# Nanobody variants against a GDP-mannose pyrophosphatase

The target is a GDP-mannose pyrophosphatase from Spirochaetota, possibly a single domain of it. Its binding site is mostly β-strand, bordered by loops, and mixes hydrophobic and charged side chains.

Target sequence: MRDPFNVGDTCDIDHLIWKSGERKEVFKGPIFDICTIERTSSDGRVSRFIEVDSPDWVTVIPWYRGEDGRPMFVMVQQFRHGSSTVTREFPAGVIEKGEEPVKAAIRELKEETGLDADPIKLLGNVSPNSAFMNNRSYFYLAEGLDLVAAQNLDPNEQLDVLSVPVEEILLSMGTGLYDNGIMMIALGFFLREAKLRPYLYT

Starting nanobody: EVQLVESGGGLVQPGGSLTLSCAASGFTISTSNMAWYRQAPGKKRELVAYIFLEGLKIYMKSVKGRFTISRDNAKNSVYLQMNSLRAEDTAVYYCAANDVVEAGRYWGQGTLVTVSS

Structure prediction before any mutation:
Amino acid sequence: MRDPFNVGDTCDIDHLIWKSGERKEVFKGPIFDICTIERTSSDGRVSRFIEVDSPDWVTVIPWYRGEDGRPMFVMVQQFRHGSSTVTREFPAGVIEKGEEPVKAAIRELKEETGLDADPIKLLGNVSPNSAFMNNRSYFYLAEGLDLVAAQNLDPNEQLDVLSVPVEEILLSMGTGLYDNGIMMIALGFFLREAKLRPYLYT
Amino acid sequence: EVQLVESGGGLVQPGGSLTLSCAASGFTISTSNMAWYRQAPGKKRELVAYIFLEGLKIYMKSVKGRFTISRDNAKNSVYLQMNSLRAEDTAVYYCAANDVVEAGRYWGQGTLVTVSS
């Protein structure tokens, strides 16, 4: 049996598998590297493919229930150099080498918003772009929000912190300032959690 | 034209109280996240208090329990009640808004608070 999790070799997934060969770094960047990797198909075809070698990412969804009963997100608003636009997104950042994802979530929430949270719950993790990136993105729901940054709660000079009703975000996703793909993944995980905990949405 | 106009600053003795007001025009604060910042000479501007939509309020550690941020959407105004004032609270205080609908960040001109014996 080539796959101990399957019932036998009648599983056709093997025809989809490409064997990994030599990996070459093409460009070493400050936040990721660009590599090529040689792949051999199941029928012997050989090609080289682009791979973006990136650290893992974390995204934190800070949530609270407003006084009038409305569920709310806390978001950050900043200029994104990749799209050359201002976006409104959830707090996010890179997981440092050797850092646990939950510790990165706590750190990035504090760095970008000045907030602490308890509880913080992992909602899931995915490949952010399986076509050419080798990293994972981790998504956390943060509740019980409180300010814990020192008297220096000034996020990055060009980063604004604001709250927005959950319903406004869900109705406006993919439009205007709400134009970031990672945020869409976060909303997908949030909605799955809300299916289990309707309190988060209603 | 969007404006935030602070008022209520002045000279006060340690242990005293002041109320700062911020009147908004050109937009409605009912869709805005409102904040007070302050800047002492030679120091970075720092967040003092933030009132998010739907009532979440946060305060910097050194003012928590002494300062209270509030909003009156009908008067299109935000307030900072400052009690038990200390010399370290001396600064120019700025009102700020981050509006959800207008998608802008707005600042007032600032009002000076001097706490001195």

All structures and binding effects are computed estimates, with no experiment behind them. Numbering is sequential along each chain, not by an antibody scheme. Each variant is built on and compared with the baseline, the best design so far.

## Polar contacts of the CDR loops

Editing binder Glu54 to His presumably makes binding inferior to the baseline. In CDR2, Glu54 forms a salt bridge with target Arg70 and a backbone hydrogen bond with Glu67, but lies near the like-charged Asp68. The variant cannot be placed reliably, so the cause is unclear.

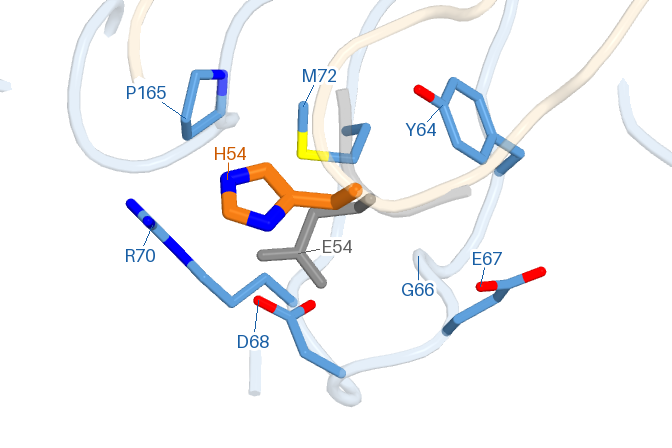
Glu54 to His near target Glu67, Asp68 and Arg70, with the old side chain gray, the new one orange and target residues blue. The close-ups each come from a single predicted structure, whose polar contacts are dashed; the text goes by what most predictions agree on, which may be fewer bonds.

The predicted effect of binder Asn33 to Asp with Gly55 to Asn is strongly unfavorable. Asn33 in CDR1 rests against target Leu162 and hydrogen-bonds to Ser163, while Gly55 in CDR2 grazes target Glu67. No dependable pose emerges, and the edits cannot be separated here.

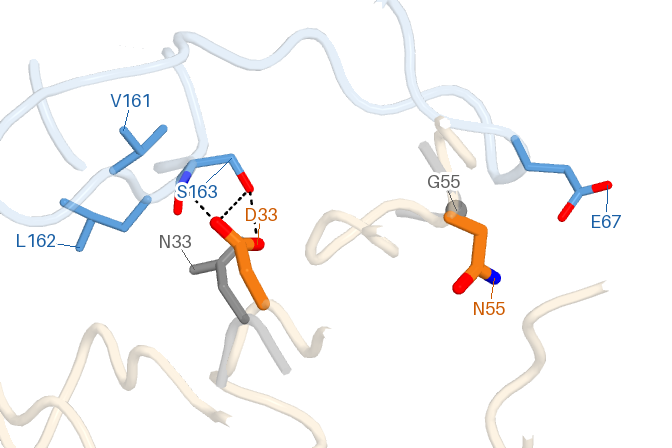
Asn33 to Asp and Gly55 to Asn, with target Glu67, Leu162 and Ser163.

Following Asn98 to His and Arg105 to Tyr in CDR3, the nanobody is expected to bind much more weakly. Both original residues touch target Asp160, Arg105 through a salt bridge. Tyrosine cannot supply that positive charge, a plausible cost, though the new geometry is uncertain.

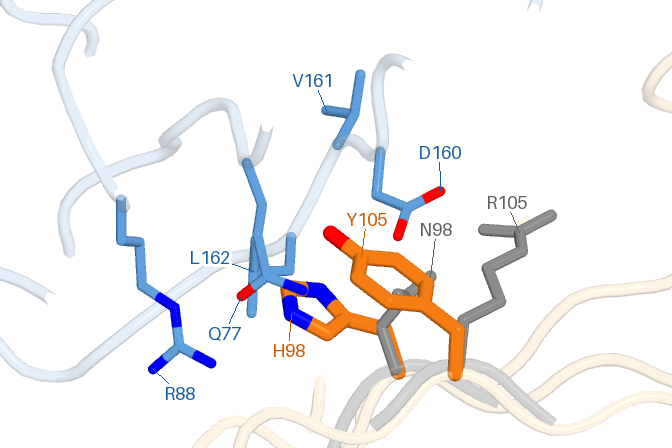
Asn98 to His and Arg105 to Tyr, laid onto the baseline pose near target Asp160 and Leu162.

Combining binder Asn33 to Asp with Glu54 to Ala presumably leaves binding poorer than the baseline. The edits alter the partners of target Ser163 and Arg70 together, and no trustworthy pose shows which matters.

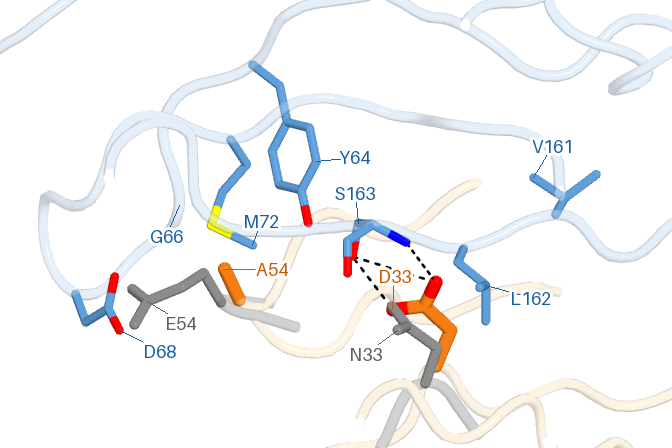
Asn33 to Asp and Glu54 to Ala, with target Tyr64, Asp68 and Ser163.

For binder Asp99 to Gly, the computed effect is strongly unfavorable. Asp99 hydrogen-bonds to target Arg88 through its backbone, which glycine could also do. The variant has no settled pose, perhaps because glycine loosens CDR3.

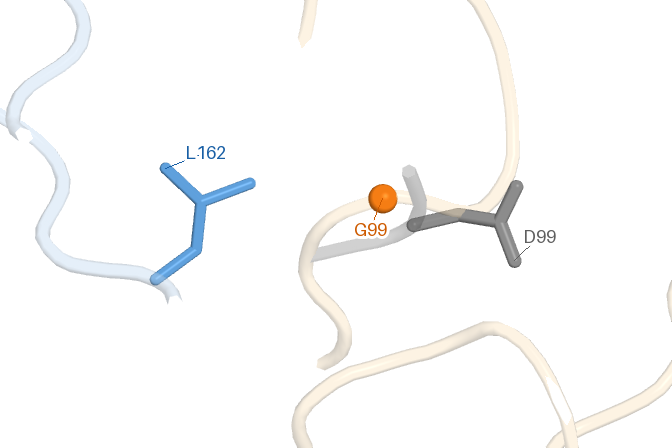
Asp99 to Gly, laid onto the baseline pose near target Leu162.

## CDR2 and the loop around target Glu67

Following Glu54 to Gly, the nanobody is predicted to bind much more strongly, and this becomes the baseline. Gly54 keeps the backbone bond to target Glu67 and adds one to Tyr64, giving up the Arg70 salt bridge. Removing the side chain probably relieves repulsion from target Asp68 and lets the backbone fit closely. Elsewhere, binder Tyr37 and Leu47 gain contacts with target Asp154.

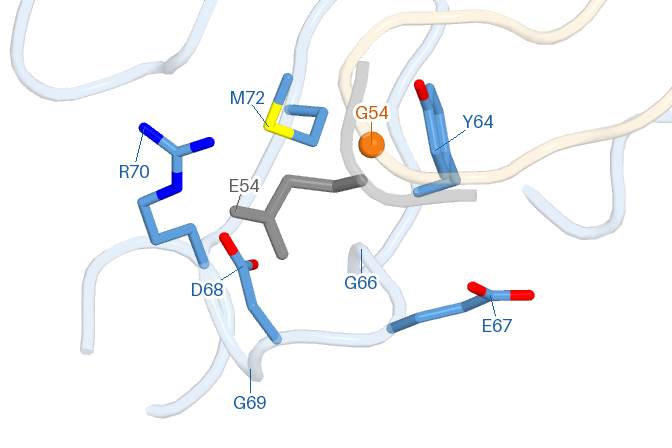
Glu54 to Gly, with target Tyr64, Glu67, Asp68 and Arg70.

Binder Gly55 to Asn presumably makes binding inferior to this baseline. Asparagine turns a glancing contact with target Glu67 into a hydrogen bond, but binder Tyr37 loses target Leu153, Asp154 and Pro155. The local gain may shift the nanobody at the framework's expense.

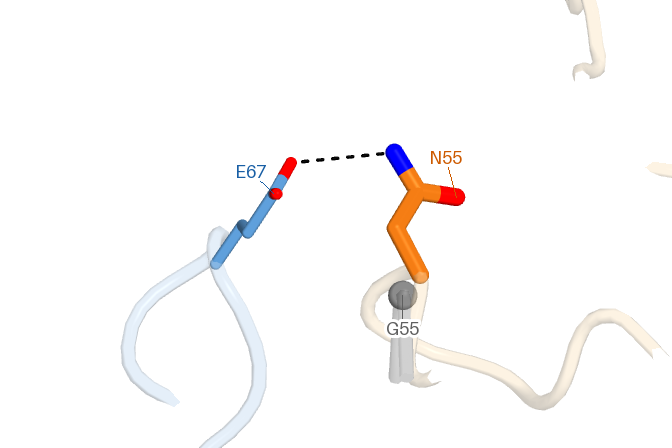
Gly55 to Asn beside target Glu67.

## The interface edges and CDR2

The modeled effect of binder Ala103 to Val is about neutral, so the baseline stands. This CDR3 position trades a backbone hydrogen bond to target Gln77 for hydrophobic contact with Leu177, apparently an even exchange.

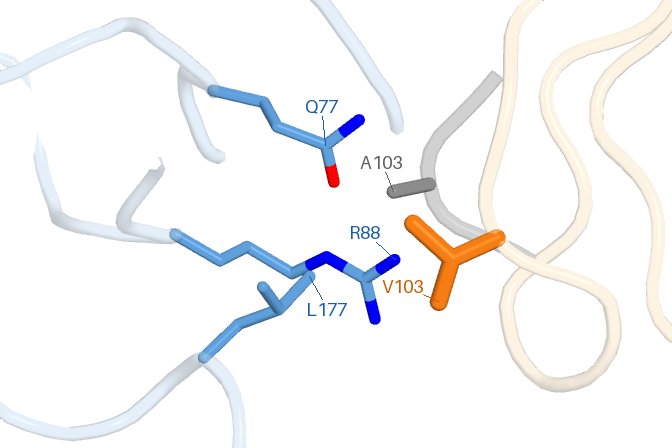
Ala103 to Val, with target Gln77, Arg88 and Leu177.

Following Tyr59 to Phe, the nanobody is expected to bind about as strongly as before, and the edit is not kept. Either ring only brushes target Leu147, suggesting that this CDR2 hydroxyl contributes little.

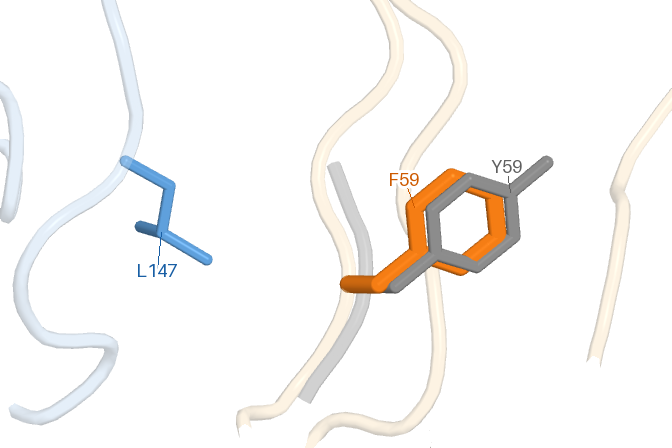
Tyr59 to Phe beside target Leu147.

Binder Asn33 to Val with Gly54 to Tyr presumably makes binding far inferior to the baseline. Valine lacks the amide suited to hydrogen bonding at target Ser163, and tyrosine may crowd the backbone approach to target Tyr64 and Glu67. Without a reliable pose, either could be responsible.

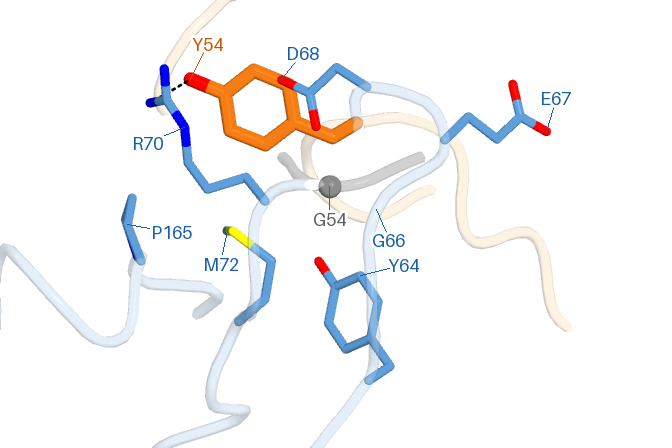
Gly54 to Tyr, with target Tyr64, Glu67 and Arg70.

The predicted effect of binder Ile58 to Leu with Ala103 to Val is favorable, and both edits join the baseline. In CDR2, Leu58 keeps target Leu147 and exchanges Leu153 for Asp146, while Val103 again reaches target Leu177. Binder Leu47 and Tyr50 close on target Leu147, and binder Phe52 meets target Tyr64, although binder Tyr37 loses contacts. Since Val103 alone is neutral, the gain likely needs Leu58, by itself or in combination.

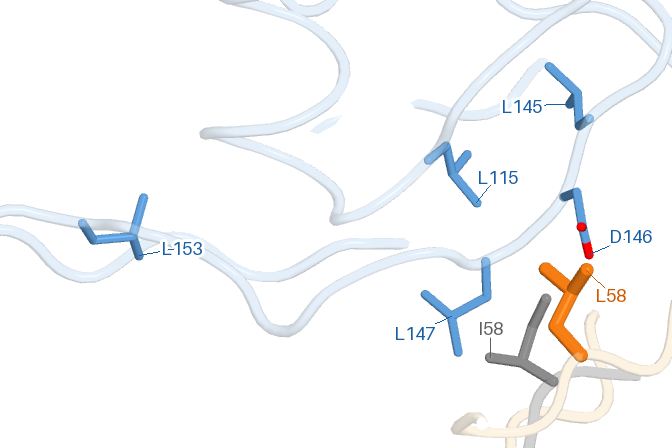
Ile58 to Leu, with target Asp146, Leu147 and Leu153.

## CDR1 and the strand carrying target Ser163

Following Asn33 to Asp and Gly55 to Asn on this baseline, the nanobody is predicted to bind much more weakly. Asp33 still hydrogen-bonds to target Ser163, and Asn55 gains a bond to target Glu67. However, binder Tyr50 loses target Leu147, and binder Val100 loses target Val164.

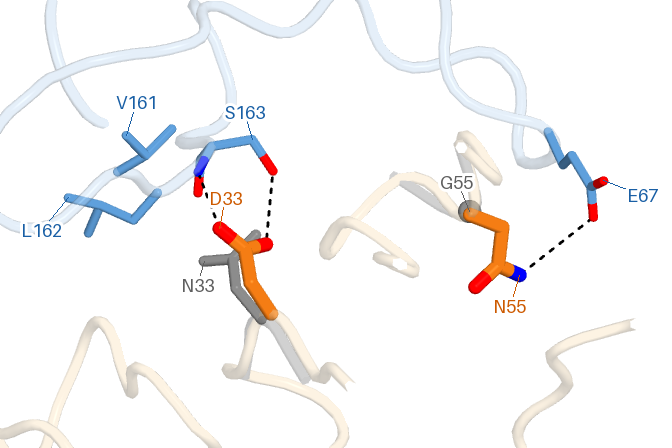
Asn33 to Asp and Gly55 to Asn, with target Glu67, Leu162 and Ser163.

Binder Asn33 to Asp alone presumably leaves binding far below the baseline too. Contacts with target Leu162 and Ser163 persist, and the loss of binder Tyr50 against target Leu147 hardly explains so large a drop. Placing a charge against this uncharged stretch may carry a desolvation cost, consistent with every Asp33 variant faring worse.

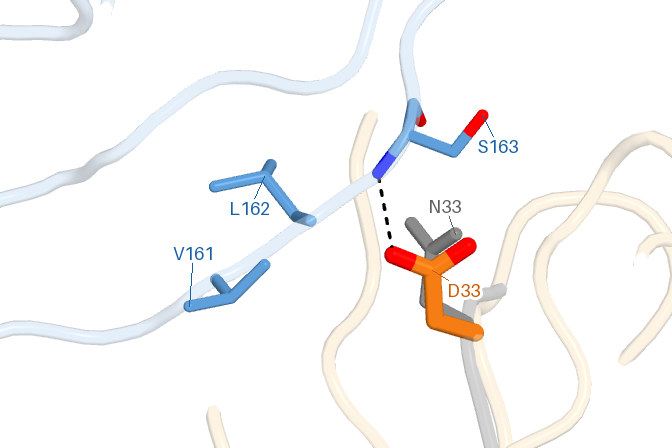
Asn33 to Asp, with target Val161, Leu162 and Ser163.

## CDR2 packing and the CDR3 loop

For binder Leu58 to Tyr, the computed effect is unfavorable. The ring keeps target Leu147 and reaches Ala149 and Ala150, but leaves Asp146. Binder Tyr37 regains contacts, while binder Leu47 and Tyr50 lose target Leu147, suggesting that the bulkier residue disrupts this hydrophobic cluster.

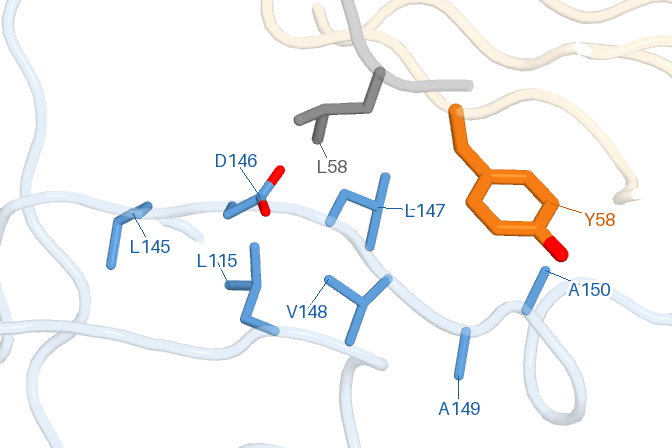
Leu58 to Tyr, with target Asp146, Leu147, Ala149 and Ala150.

Following Asp99 to Gly on this baseline, the nanobody is expected to bind more weakly. The backbone bond to target Arg88 survives, so contacts do not explain the result. Greater loop flexibility is again a possibility.

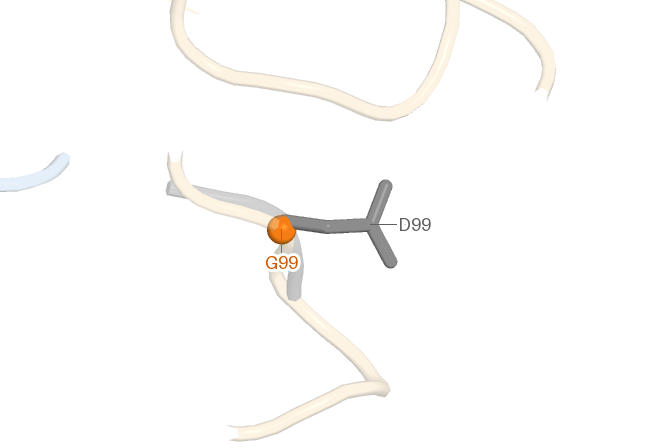
Asp99 to Gly, with no target residue close enough to be drawn.

Binder Asn98 to His presumably leaves binding on par with the baseline, and is not kept. Its contact moves from target Asp160 to Leu162, and binder Glu102 picks up a backbone bond to target Arg88 as binder Asp99 loses its own. This tolerance points toward Arg105 to Tyr as the costly part of the earlier pair, though the baselines differ.

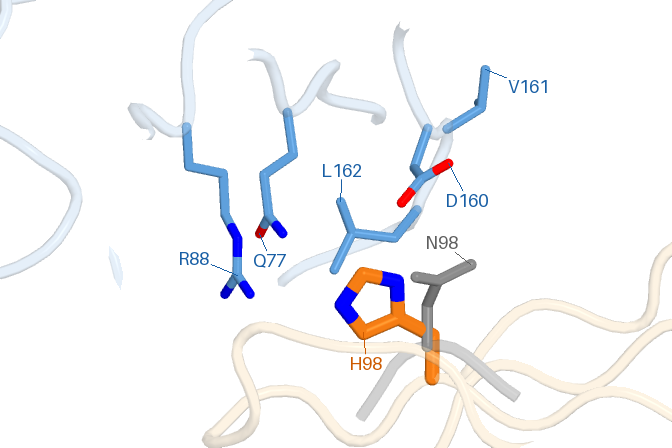
Asn98 to His, with target Arg88, Asp160 and Leu162.

The predicted effect of binder Phe52 to Lys with Leu58 to Trp is strongly unfavorable. Phe52 nestles among target Tyr64, Val74 and Val161, a poor setting for a charge, and tryptophan may be too large beside target Leu147. The variant cannot be positioned with confidence, so both explanations are tentative.

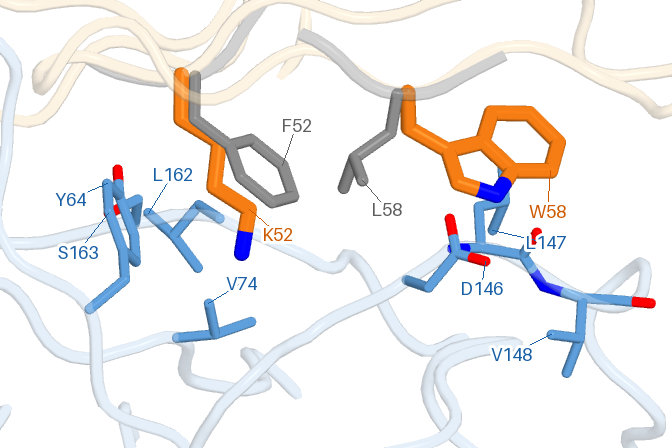
Phe52 to Lys and Leu58 to Trp, laid onto the baseline pose near target Tyr64, Val74 and Leu147.

## The whole interface

The best design carries Glu54 to Gly, Ile58 to Leu and Ala103 to Val. Its interface is confidently modeled, and its predicted binding is far better than the starting nanobody's.

Final sequence: EVQLVESGGGLVQPGGSLTLSCAASGFTISTSNMAWYRQAPGKKRELVAYIFLGGLKLYMKSVKGRFTISRDNAKNSVYLQMNSLRAEDTAVYYCAANDVVEVGRYWGQGTLVTVSS

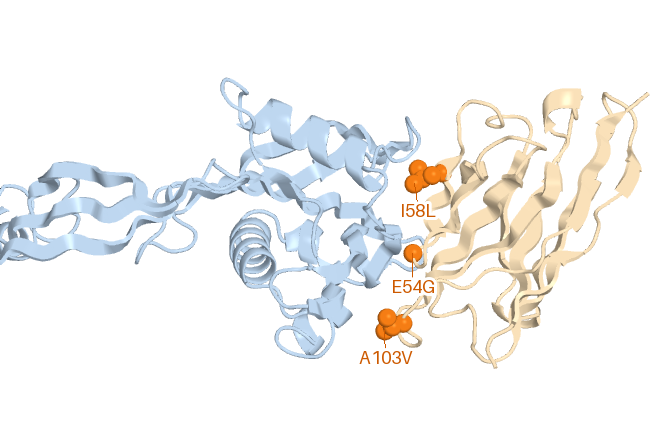
The final complex, with the target pale blue, the binder pale orange and side chains that differ from the start as orange spheres.

The predictions favor glycines at binder positions 54 and 55, where CDR2 meets target Tyr64 and Glu67 through its backbone. They favor hydrophobic packing nearby, with binder Phe52 against target Val74 and Val161, and a medium aliphatic Leu58 joining binder Leu47, Tyr50 and Met60 around target Leu147. Binder position 33 does best as a neutral amide facing target Ser163.

The favored design also holds target Arg88 with the backbones of binder Asp99 and Val100, and pairs binder Arg105 and Lys64 with target Asp160 and Asp146, respectively. Binder positions 59, 98 and 103 tolerate the single edits tried. The models argue against Asp at 33, His or Glu at 54, Asn at 55, bulky rings at 58 and Gly at 99, and, less certainly, against replacing Phe52 or Arg105.